Engineer: The target is immunity protein 50 of a polymorphic toxin system, from Pseudomonadota.

Target sequence: MTLHFLDFDYSEDEEGTGTWDAMASVPTDRLPELLAEITALLDWAHTEFGALRGPVETGGLWDYDLQCERDGLPLLALGFDIHERQIHPRPQSQPQAWVTLTLSLSGGPAFAAAFVDRFGAT

Starting antibody Fv, with heavy (HC) and light (LC) chains each numbered sequentially: VH: QVQLVQSGAEVKKPGASVKVSCKASGYTFTNYVSKWVRQAPGQGLEWMGRIDLEVPYTHYAPRLQDRVTMTRDTSTSTVYMELSSLRSEDTAVYYCARKLNPEQEYWGQGTTVTVSS VL: DVVMTQSPLSLPVTLGQPASISCKSSQSLLNRFGRTKLNWFQQRPGQSPRRLIYEVSNRDSGVPDRFSGSGSGTDFTLKISRVEAEDVGVYYCMQGTYAPYTFGQGTRLEIK

Co-folded model of the target and the binder:
């Protein structure tokens, strides 16, 4: 799958737990497209690994953190609703404003391999 | 009971290679990483690298990357560490270690490798 | 490289008294998920290392509760509330957050 907005930086710790970080800033009229890309990624991850989502350090297979920054507003934590298969809450901002989404993923070696297979075109 | 048993002591000449084995028993290890740490005589501990036991990934310490190779044999629950182009500075006790779960980490008994001319 | 500096390097302690070992890193060990991969190891004379504490403050299974870890950022501490004879050995801190992963130089604990 080709990602159009998200560009991930990867690092790993001594035990092989990986961390992927991406940040994308878009004007408000492009926000639906960015949210669709994040939704596709998180839907994939929940489909492949969702039974054990949680910190790898306590036995989870993968985890994520999704934050939304809008100028003049508090930082908003977002989540993926596995039932509706959508990001909630839906961020709202002024039509001319910019919105920044920060997505961090963590996962063990199995998640890392699957991530590279799915998104690892360079 | 989980046990990590390493191969016996080795005496080598400079320029040779050594291959140390580490066999796990009491548990099938396919979901965890195994690591190698060495300790020169009278010195502290040095991380050498890790091998993932679920997928074929390795990560080596940069100082050793061109001389170290780690491999696995899942059918025998054994991991191997090979160090080539040995130098006198490689004289050390070599330990394998692995994590069974977040709160349990097991260490082998150590393998003494002596490099002397 | 992240340098791990322990103090003291030699720690004579009277049986039953507390002991405290400091470990300082040359940079913060906090990762992007807010986790700190700082571990403590014990090496008794003639034995392999044994992990005591993982992620700053979590005791490994079977580690007595007289051992505790604390700290954040760059400053970390291992405490033994009442030293016992079996606690003799060398203690190492280790950071596993940033490659190359590094150990402190060790603290030798002895009964005086």
């Amino acid at each position: 799958m080709t990602l159009h907005f998200l560009d991930f930086d990867y690092s790993e710790d001594e035990e092989g737990t990986g961390t992927w970080d991406a940040m994308a800033s878009v004007p408000t009229d492009r926000l639906p497209e960015l949210l669709a890309e994040i939704t596709a990624l998180l839907d994939w991850a929940h489909t492949e690994f969702g039974a054990l989502r949680g910190p790898v350090e306590t036995g989870g297979l993968w985890d994520y953190d999704l934050q939304c920054e809008r100028d003049g507003l508090p930082l908003l934590a977002l989540g993926f609703d596995i039932h509706e298969r959508q990001i909630h809450p839906r961020p709202q901002s002024q039509p001319q404003a910019w919105v920044t989404l920060t997505l961090s993923l963590s996962g063990g070696p199995a998640f890392a391999a699957a991530f590279v297979d799915r998104f690892g075109a360079t | 009971q989980v046990q990590l048993v390493q191969s016996g002591a080795e005496v080598k000449k400079p320029g040779a290679s050594v291959k140390v084995s580490c066999k796990a028993s009491g548990y099938t290890f396919t979901n965890y990483v195994s690591k190698w740490v060495r300790q020169a005589p009278g010195q502290g501990l040095e991380w050498m690298g890790r091998i993932d036991l679920e997928v074929p990934y390795t990560h080596y310490a940069p100082r050793l990357q061109d001389r170290v190779t780690m491999t696995r044999d899942t059918s025998t629950s054994t991991v191997y560490m090979e160090l080539s182009s040995l130098r006198s500075e490689d004289t050390a006790v070599y330990y394998c270690a692995r994590k069974l779960n977040p709160e349990q980490e097991y260490w082998g008994q150590g393998t003494t490798v002596t490099v002397s001319s | 490289d992240v340098v791990m500096t322990q103090s003291p390097l030699s720690l004579p302690v009277t049986l039953g008294q507390p002991a405290s070992i400091s470990c300082k890193s040359s940079q913060s060990l906090l990762n992007r998920f807010g986790r700190t991969k700082l571990n403590w190891f014990q090496q008794r004379p003639g034995q392999s290392p044994r992990r005591l504490i993982y992620e700053v403050s979590n005791r490994d299974s079977g580690v007595p509760d007289r051992f505790s870890g604390s700290g954040s950022g760059t400053d970390f501490t291992l405490k033994i509330s009442r030293v016992e004879a079996e606690d003799v050995g060398v203690y190492y801190c280790m950071q596993g957050t940033y490659a190359p992963y590094t150990f402190g130089q060790g603290t030798r604990l002895e009964i005086k």

Analyst: Every structure and every effect on binding discussed here is predicted by computation rather than measured.

Engineer: Step 1 pairs LC K37Y in CDR-L1 with LC Y101K in CDR-L3. What happens?

Analyst: The pair is predicted to bind far worse than the start. LC Lys37 forms salt bridges with target Asp13 and Glu57, while LC Tyr101 hydrogen-bonds to the target backbone from Glu12 to Glu14. The variant has no reliable pose, so its contacts are unknown, and neither edit can be blamed alone.

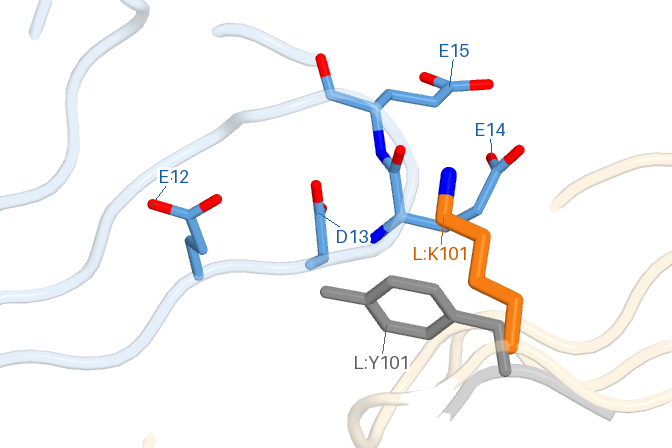
LC Y101K overlaid on the earlier pose near target Glu12 to Glu15, with the old side chain gray, the new one orange and target residues blue. Only one of the repeated predictions is pictured each time, with dashes for its possible hydrogen bonds; the discussion ignores those that don't recur across predictions.

Engineer: Step 2 combines HC R50N in CDR-H2 with LC R35Y in CDR-L1. How does it fare?

Analyst: Predicted binding is worse. In the start, HC Arg50 pairs with target Glu12 and LC Arg35 with target Glu57. The replacements cannot be placed with confidence, but removing two positive charges from such an acidic site is a plausible cost.

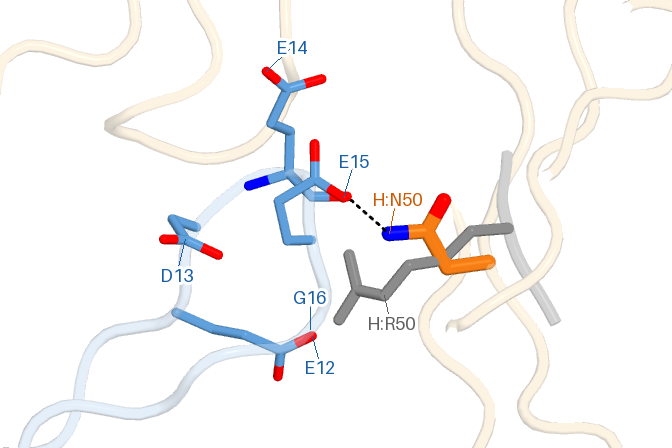
HC R50N beside target Glu12 to Gly16.

Engineer: What about step 3, LC G96R in CDR-L3?

Analyst: It is predicted to bind far worse, so the start remains the current lead. LC Gly96 shares a backbone-to-backbone hydrogen bond with target Glu14, and no dependable pose emerges with arginine. Its charge looks suitable, but the long side chain may not fit here.

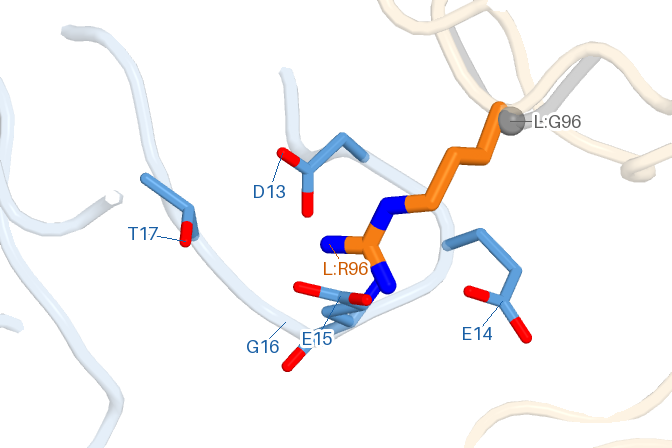
LC G96R overlaid on the earlier pose near target Asp13 to Thr17.

Engineer: Step 4 is LC R32S in CDR-L1. What does that do?

Analyst: This variant is predicted to bind better and becomes the current lead. The arginine's salt bridge and packing with target Asp21 give way to a serine hydrogen bond. A compact polar group may sit more comfortably there. The gain comes although LC Glu55 stops packing against target Glu57 and LC Tyr101 loses its bond to the target Glu14 backbone.

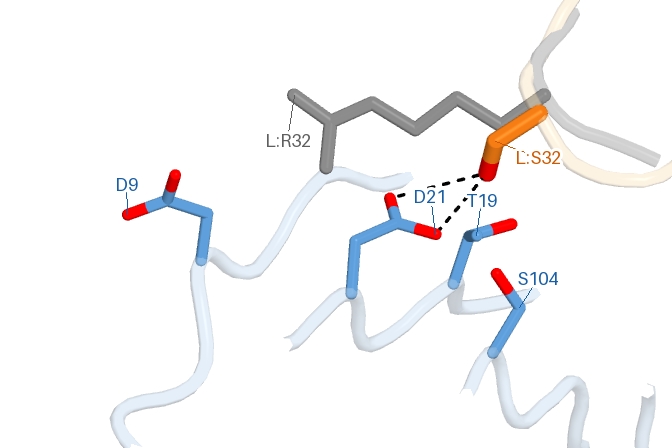
LC R32S with target Asp9, Thr19, Asp21 and Ser104.

Engineer: And step 5, LC F33Y, next along that loop?

Analyst: Binding is predicted to be much worse. In the current lead, LC Phe33 lies against target Asp63, Tyr64 and the strand from Ser104 to Ser106. Tyrosine keeps only Ser106 of these, touching target Thr17 and Thr19 and hydrogen-bonding to Asp13 instead. The hydroxyl seems to draw the ring off its patch. LC Lys37 also loses its packing against target Glu57.

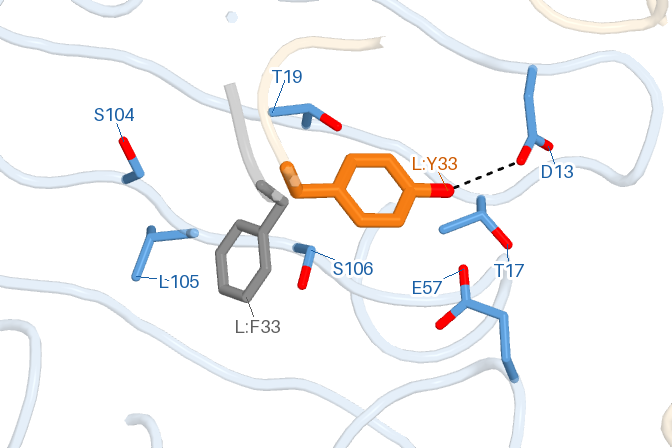
LC F33Y with target Asp13, Thr17, Thr19 and Ser104 to Ser106.

Engineer: Step 6 tries LC G96Y. How does it compare?

Analyst: It is predicted to bind worse than the current lead. Tyrosine keeps the backbone bond to target Glu14 and adds packing against Glu14 and Glu15. However, target Glu15 loses its salt bridge with LC Arg51 and its contact with HC Arg50, which may outweigh the additions.

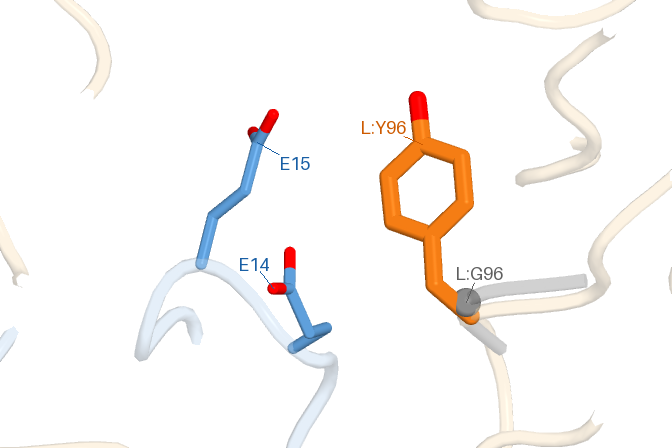
LC G96Y beside target Glu14 and Glu15.

Engineer: What comes of step 7, LC T97R in CDR-L3?

Analyst: Predicted binding is about the same, and the edit is not kept. Both side chains only graze target Glu12 and Asp13, so the added charge finds no firm partner. Some contacts shift elsewhere, including the loss of those between HC Trp47 and target Glu14, with no clear net effect.

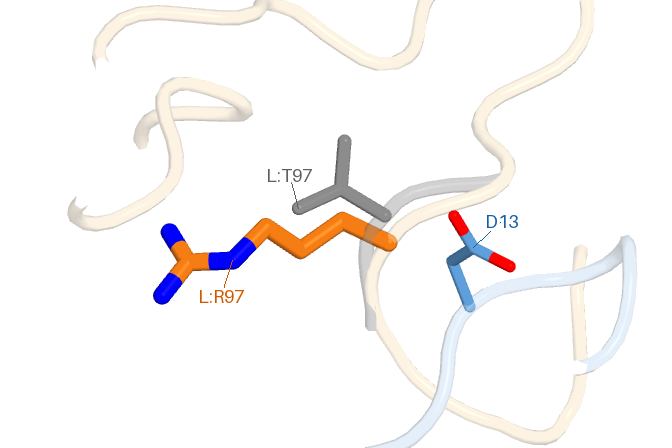
LC T97R near target Asp13.

Engineer: Step 8 is LC N31S in CDR-L1. What is the result?

Analyst: The prediction is far worse binding. Asparagine only brushes target Thr19, serine has no lasting contact, and LC Lys37 no longer rests against target Glu57. These changes hardly explain so large a drop. Perhaps the asparagine helps shape the loop.

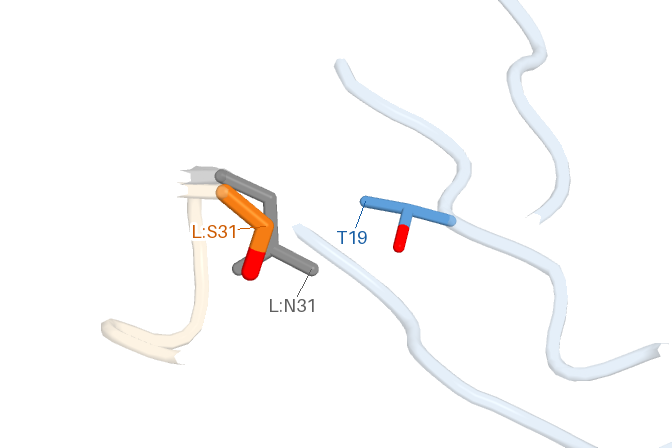
LC N31S near target Thr19.

Engineer: How about LC F33L in step 9?

Analyst: Leucine is predicted to bind worse. It touches target Thr19 and Ser106 but gives up the ring's contacts with Asp63, Tyr64, Ser104 and Leu105. The packing of LC Lys37 against target Glu57 goes too. Hydrophobic character alone seems insufficient without the reach to cover this patch.

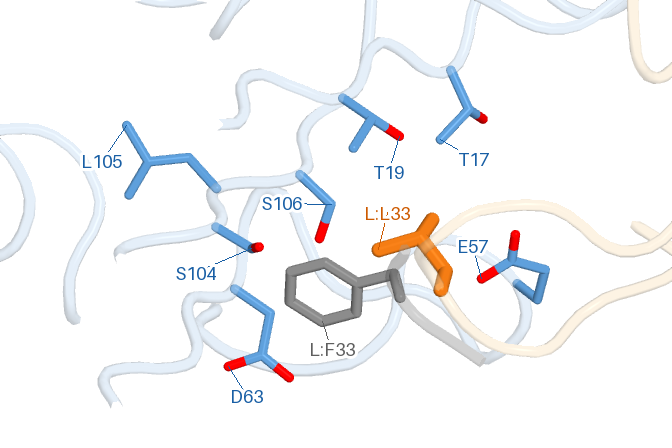
LC F33L with target Thr19, Asp63 and Ser104 to Ser106.

Engineer: Step 10 reverses a charge in CDR-L2 with LC E55R. What follows?

Analyst: Worse binding is predicted. LC Glu55 sits close to the like-charged target Glu57, but arginine scarcely reaches that residue and forms no salt bridge. Meanwhile LC Lys37 gains a bridge to target Glu15 and loses its packing against Glu57. The binder's glutamate may help position that lysine.

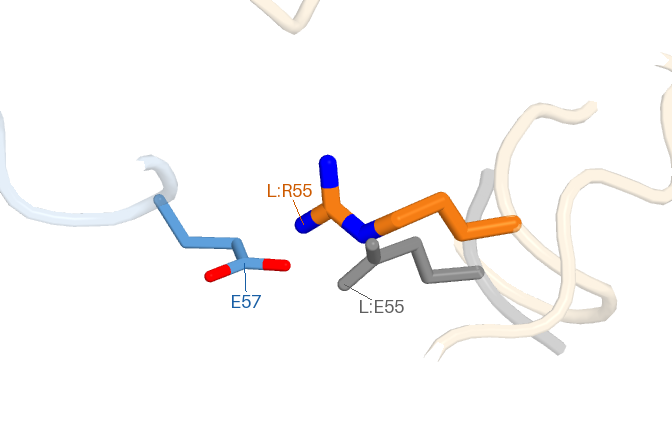
LC E55R near target Glu57.

Engineer: Step 11 joins LC S32M with LC E55D. How do they do?

Analyst: Together they are predicted to bind worse. Methionine trades the serine's hydrogen bond to target Asp21 for packing against Thr19 and Asp21, and the aspartate makes no stable target contact. LC Lys37 loses its salt bridges to both target Asp13 and Glu57. Those polar losses could explain the result, though the edits' shares cannot be separated.

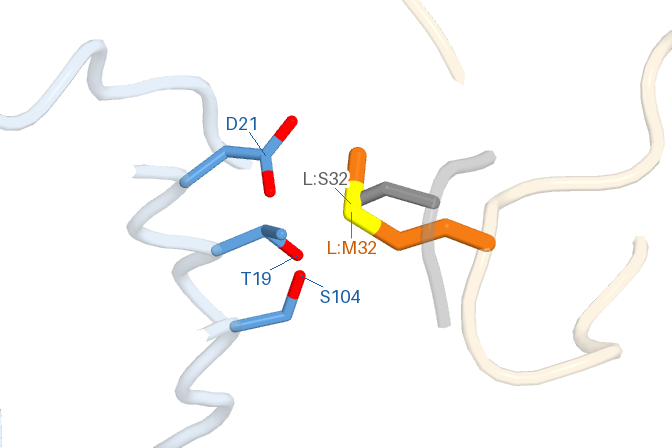
LC S32M with target Thr19, Asp21 and Ser104.

Engineer: Step 12 joins HC Y57D in CDR-H2 with LC F33R. How do these do?

Analyst: The pair is predicted to bind better, and both join LC R32S in the current lead. HC Tyr57 touches and hydrogen-bonds to target Glu12, whereas aspartate has no persistent contact. LC Arg33 exchanges the ring's broad packing for contacts with target Thr19 and Ser106, a hydrogen bond to Thr19 and a salt bridge with Glu57. HC Pro102 also meets target Thr58. The new charge pair may help, but this step isolates neither edit.

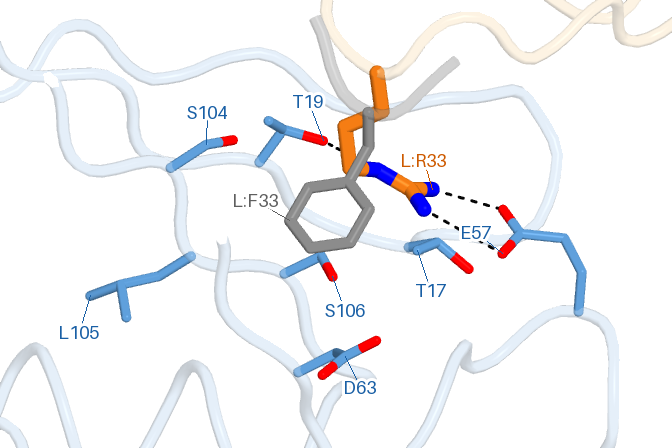
LC F33R with target Thr19, Glu57, Asp63 and Ser104 to Ser106.

Engineer: Step 13 makes LC Y101K by itself. What is the effect?

Analyst: It is predicted to bind far worse. In the current lead, the tyrosine lies against target Asp13 and Glu14 and hydrogen-bonds to the Asp13 backbone. With lysine the pose is uncertain. Positive charge apparently cannot replace the ring and hydroxyl, even among acidic residues.

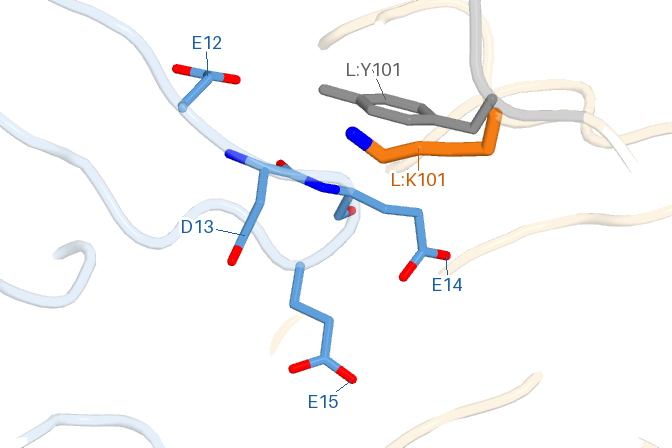
LC Y101K overlaid on the earlier pose near target Glu12 to Glu15.

Engineer: What does LC G96H do in step 14?

Analyst: Predicted binding is better, and the edit enters the current lead. Histidine still hydrogen-bonds to the target Glu14 backbone and adds packing against Asp13 and Glu14. LC Arg33 loses its hydrogen bond to target Thr19 but gains a salt bridge with Asp63 and contact with Tyr64. A small polar ring may fit where arginine and tyrosine do not, although those were tried in different backgrounds.

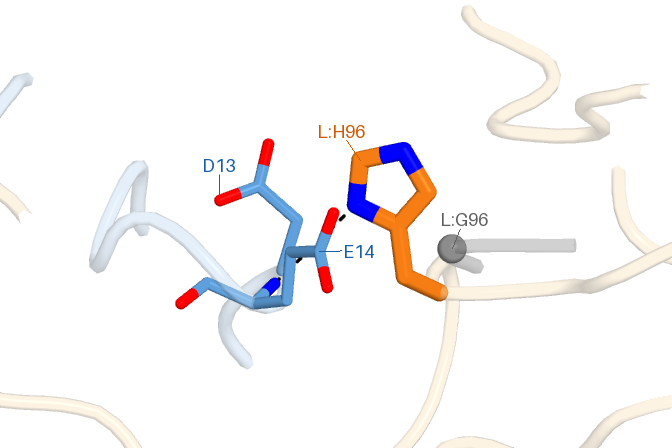
LC G96H beside target Asp13 and Glu14.

Engineer: Step 15 puts phenylalanine back with LC R33F. How does that compare?

Analyst: It is predicted to bind worse, so arginine stays. Both residues cover target Thr19, Tyr64 and Ser104 to Ser106. Phenylalanine touches target Asp63 but cannot make arginine's salt bridge to it, or its hydrogen bond to the Tyr64 backbone. This single edit supports arginine in this background, probably for adding polar bonds to similar packing.

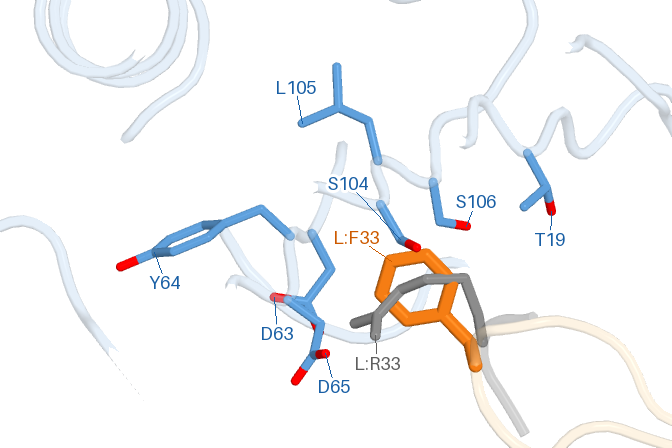
LC R33F with target Thr19, Asp63 to Asp65 and Ser104 to Ser106.

Engineer: And step 16, LC Y101N?

Analyst: Far worse binding is predicted. The tyrosine lies along target Glu12 to Glu14 and bonds to the backbone of Glu12 and Asp13, while the asparagine variant has no trustworthy pose. Asparagine can hydrogen-bond, but like lysine it lacks the broad ring this position seems to need.

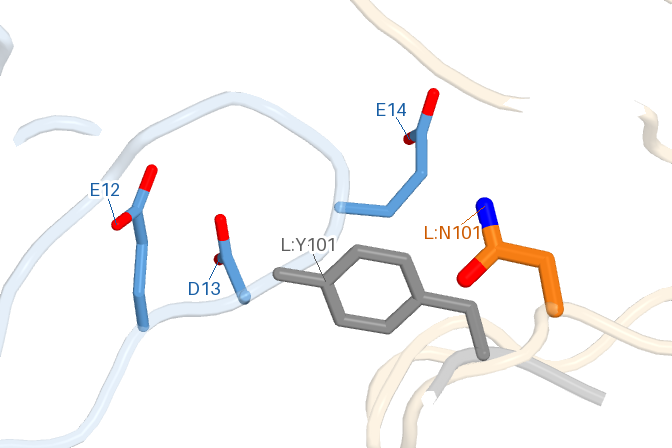
LC Y101N overlaid on the earlier pose near target Glu12 to Glu14.

Engineer: Which design ranks highest overall?

Analyst: The one from step 14, carrying HC Y57D with LC R32S, F33R and G96H. It is predicted to bind far better than the start, and its interface is modelled with confidence.

Its sequence: VH: QVQLVQSGAEVKKPGASVKVSCKASGYTFTNYVSKWVRQAPGQGLEWMGRIDLEVPDTHYAPRLQDRVTMTRDTSTSTVYMELSSLRSEDTAVYYCARKLNPEQEYWGQGTTVTVSS VL: DVVMTQSPLSLPVTLGQPASISCKSSQSLLNSRGRTKLNWFQQRPGQSPRRLIYEVSNRDSGVPDRFSGSGSGTDFTLKISRVEAEDVGVYYCMQHTYAPYTFGQGTRLEIK

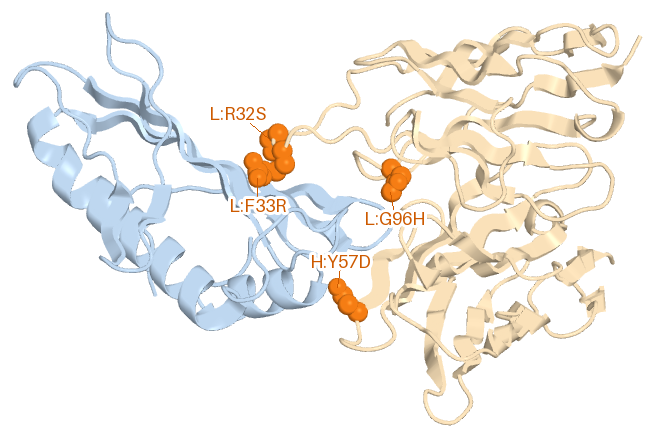
The whole final complex, with the target pale blue, the binder pale orange and side chains that differ from the start as orange spheres.

Engineer: What does this target want from a binder?

Analyst: The predictions favor positive charges placed where they can pair with particular target acids. HC Arg50, Lys35 and Lys99 meet target Glu12, Glu14 and Glu15 respectively, though the two lysines were never varied. LC Lys37 bridges target Asp13 and Glu57, and LC Arg35 also pairs with Glu57.

Along target Glu12 to Glu14, they favor rings that both pack and hydrogen-bond: tyrosine at LC 101 and histidine at LC 96. In CDR-L1 they favor asparagine at LC 31, a small hydrogen-bonding serine at LC 32, and arginine at LC 33, long enough to cover the target's strands and pair with its Asp63. HC Asp57 has no demonstrated benefit of its own.

They argue against adding positive charge merely because the site is acidic, since it is predicted to do nothing at LC 97 and to hurt at LC 55, 96 and 101. They also disfavor tyrosine or leucine at LC 33, tyrosine at LC 96, and edits that loosen LC Lys37 from target Glu57, a recurring feature of variants predicted to bind worse.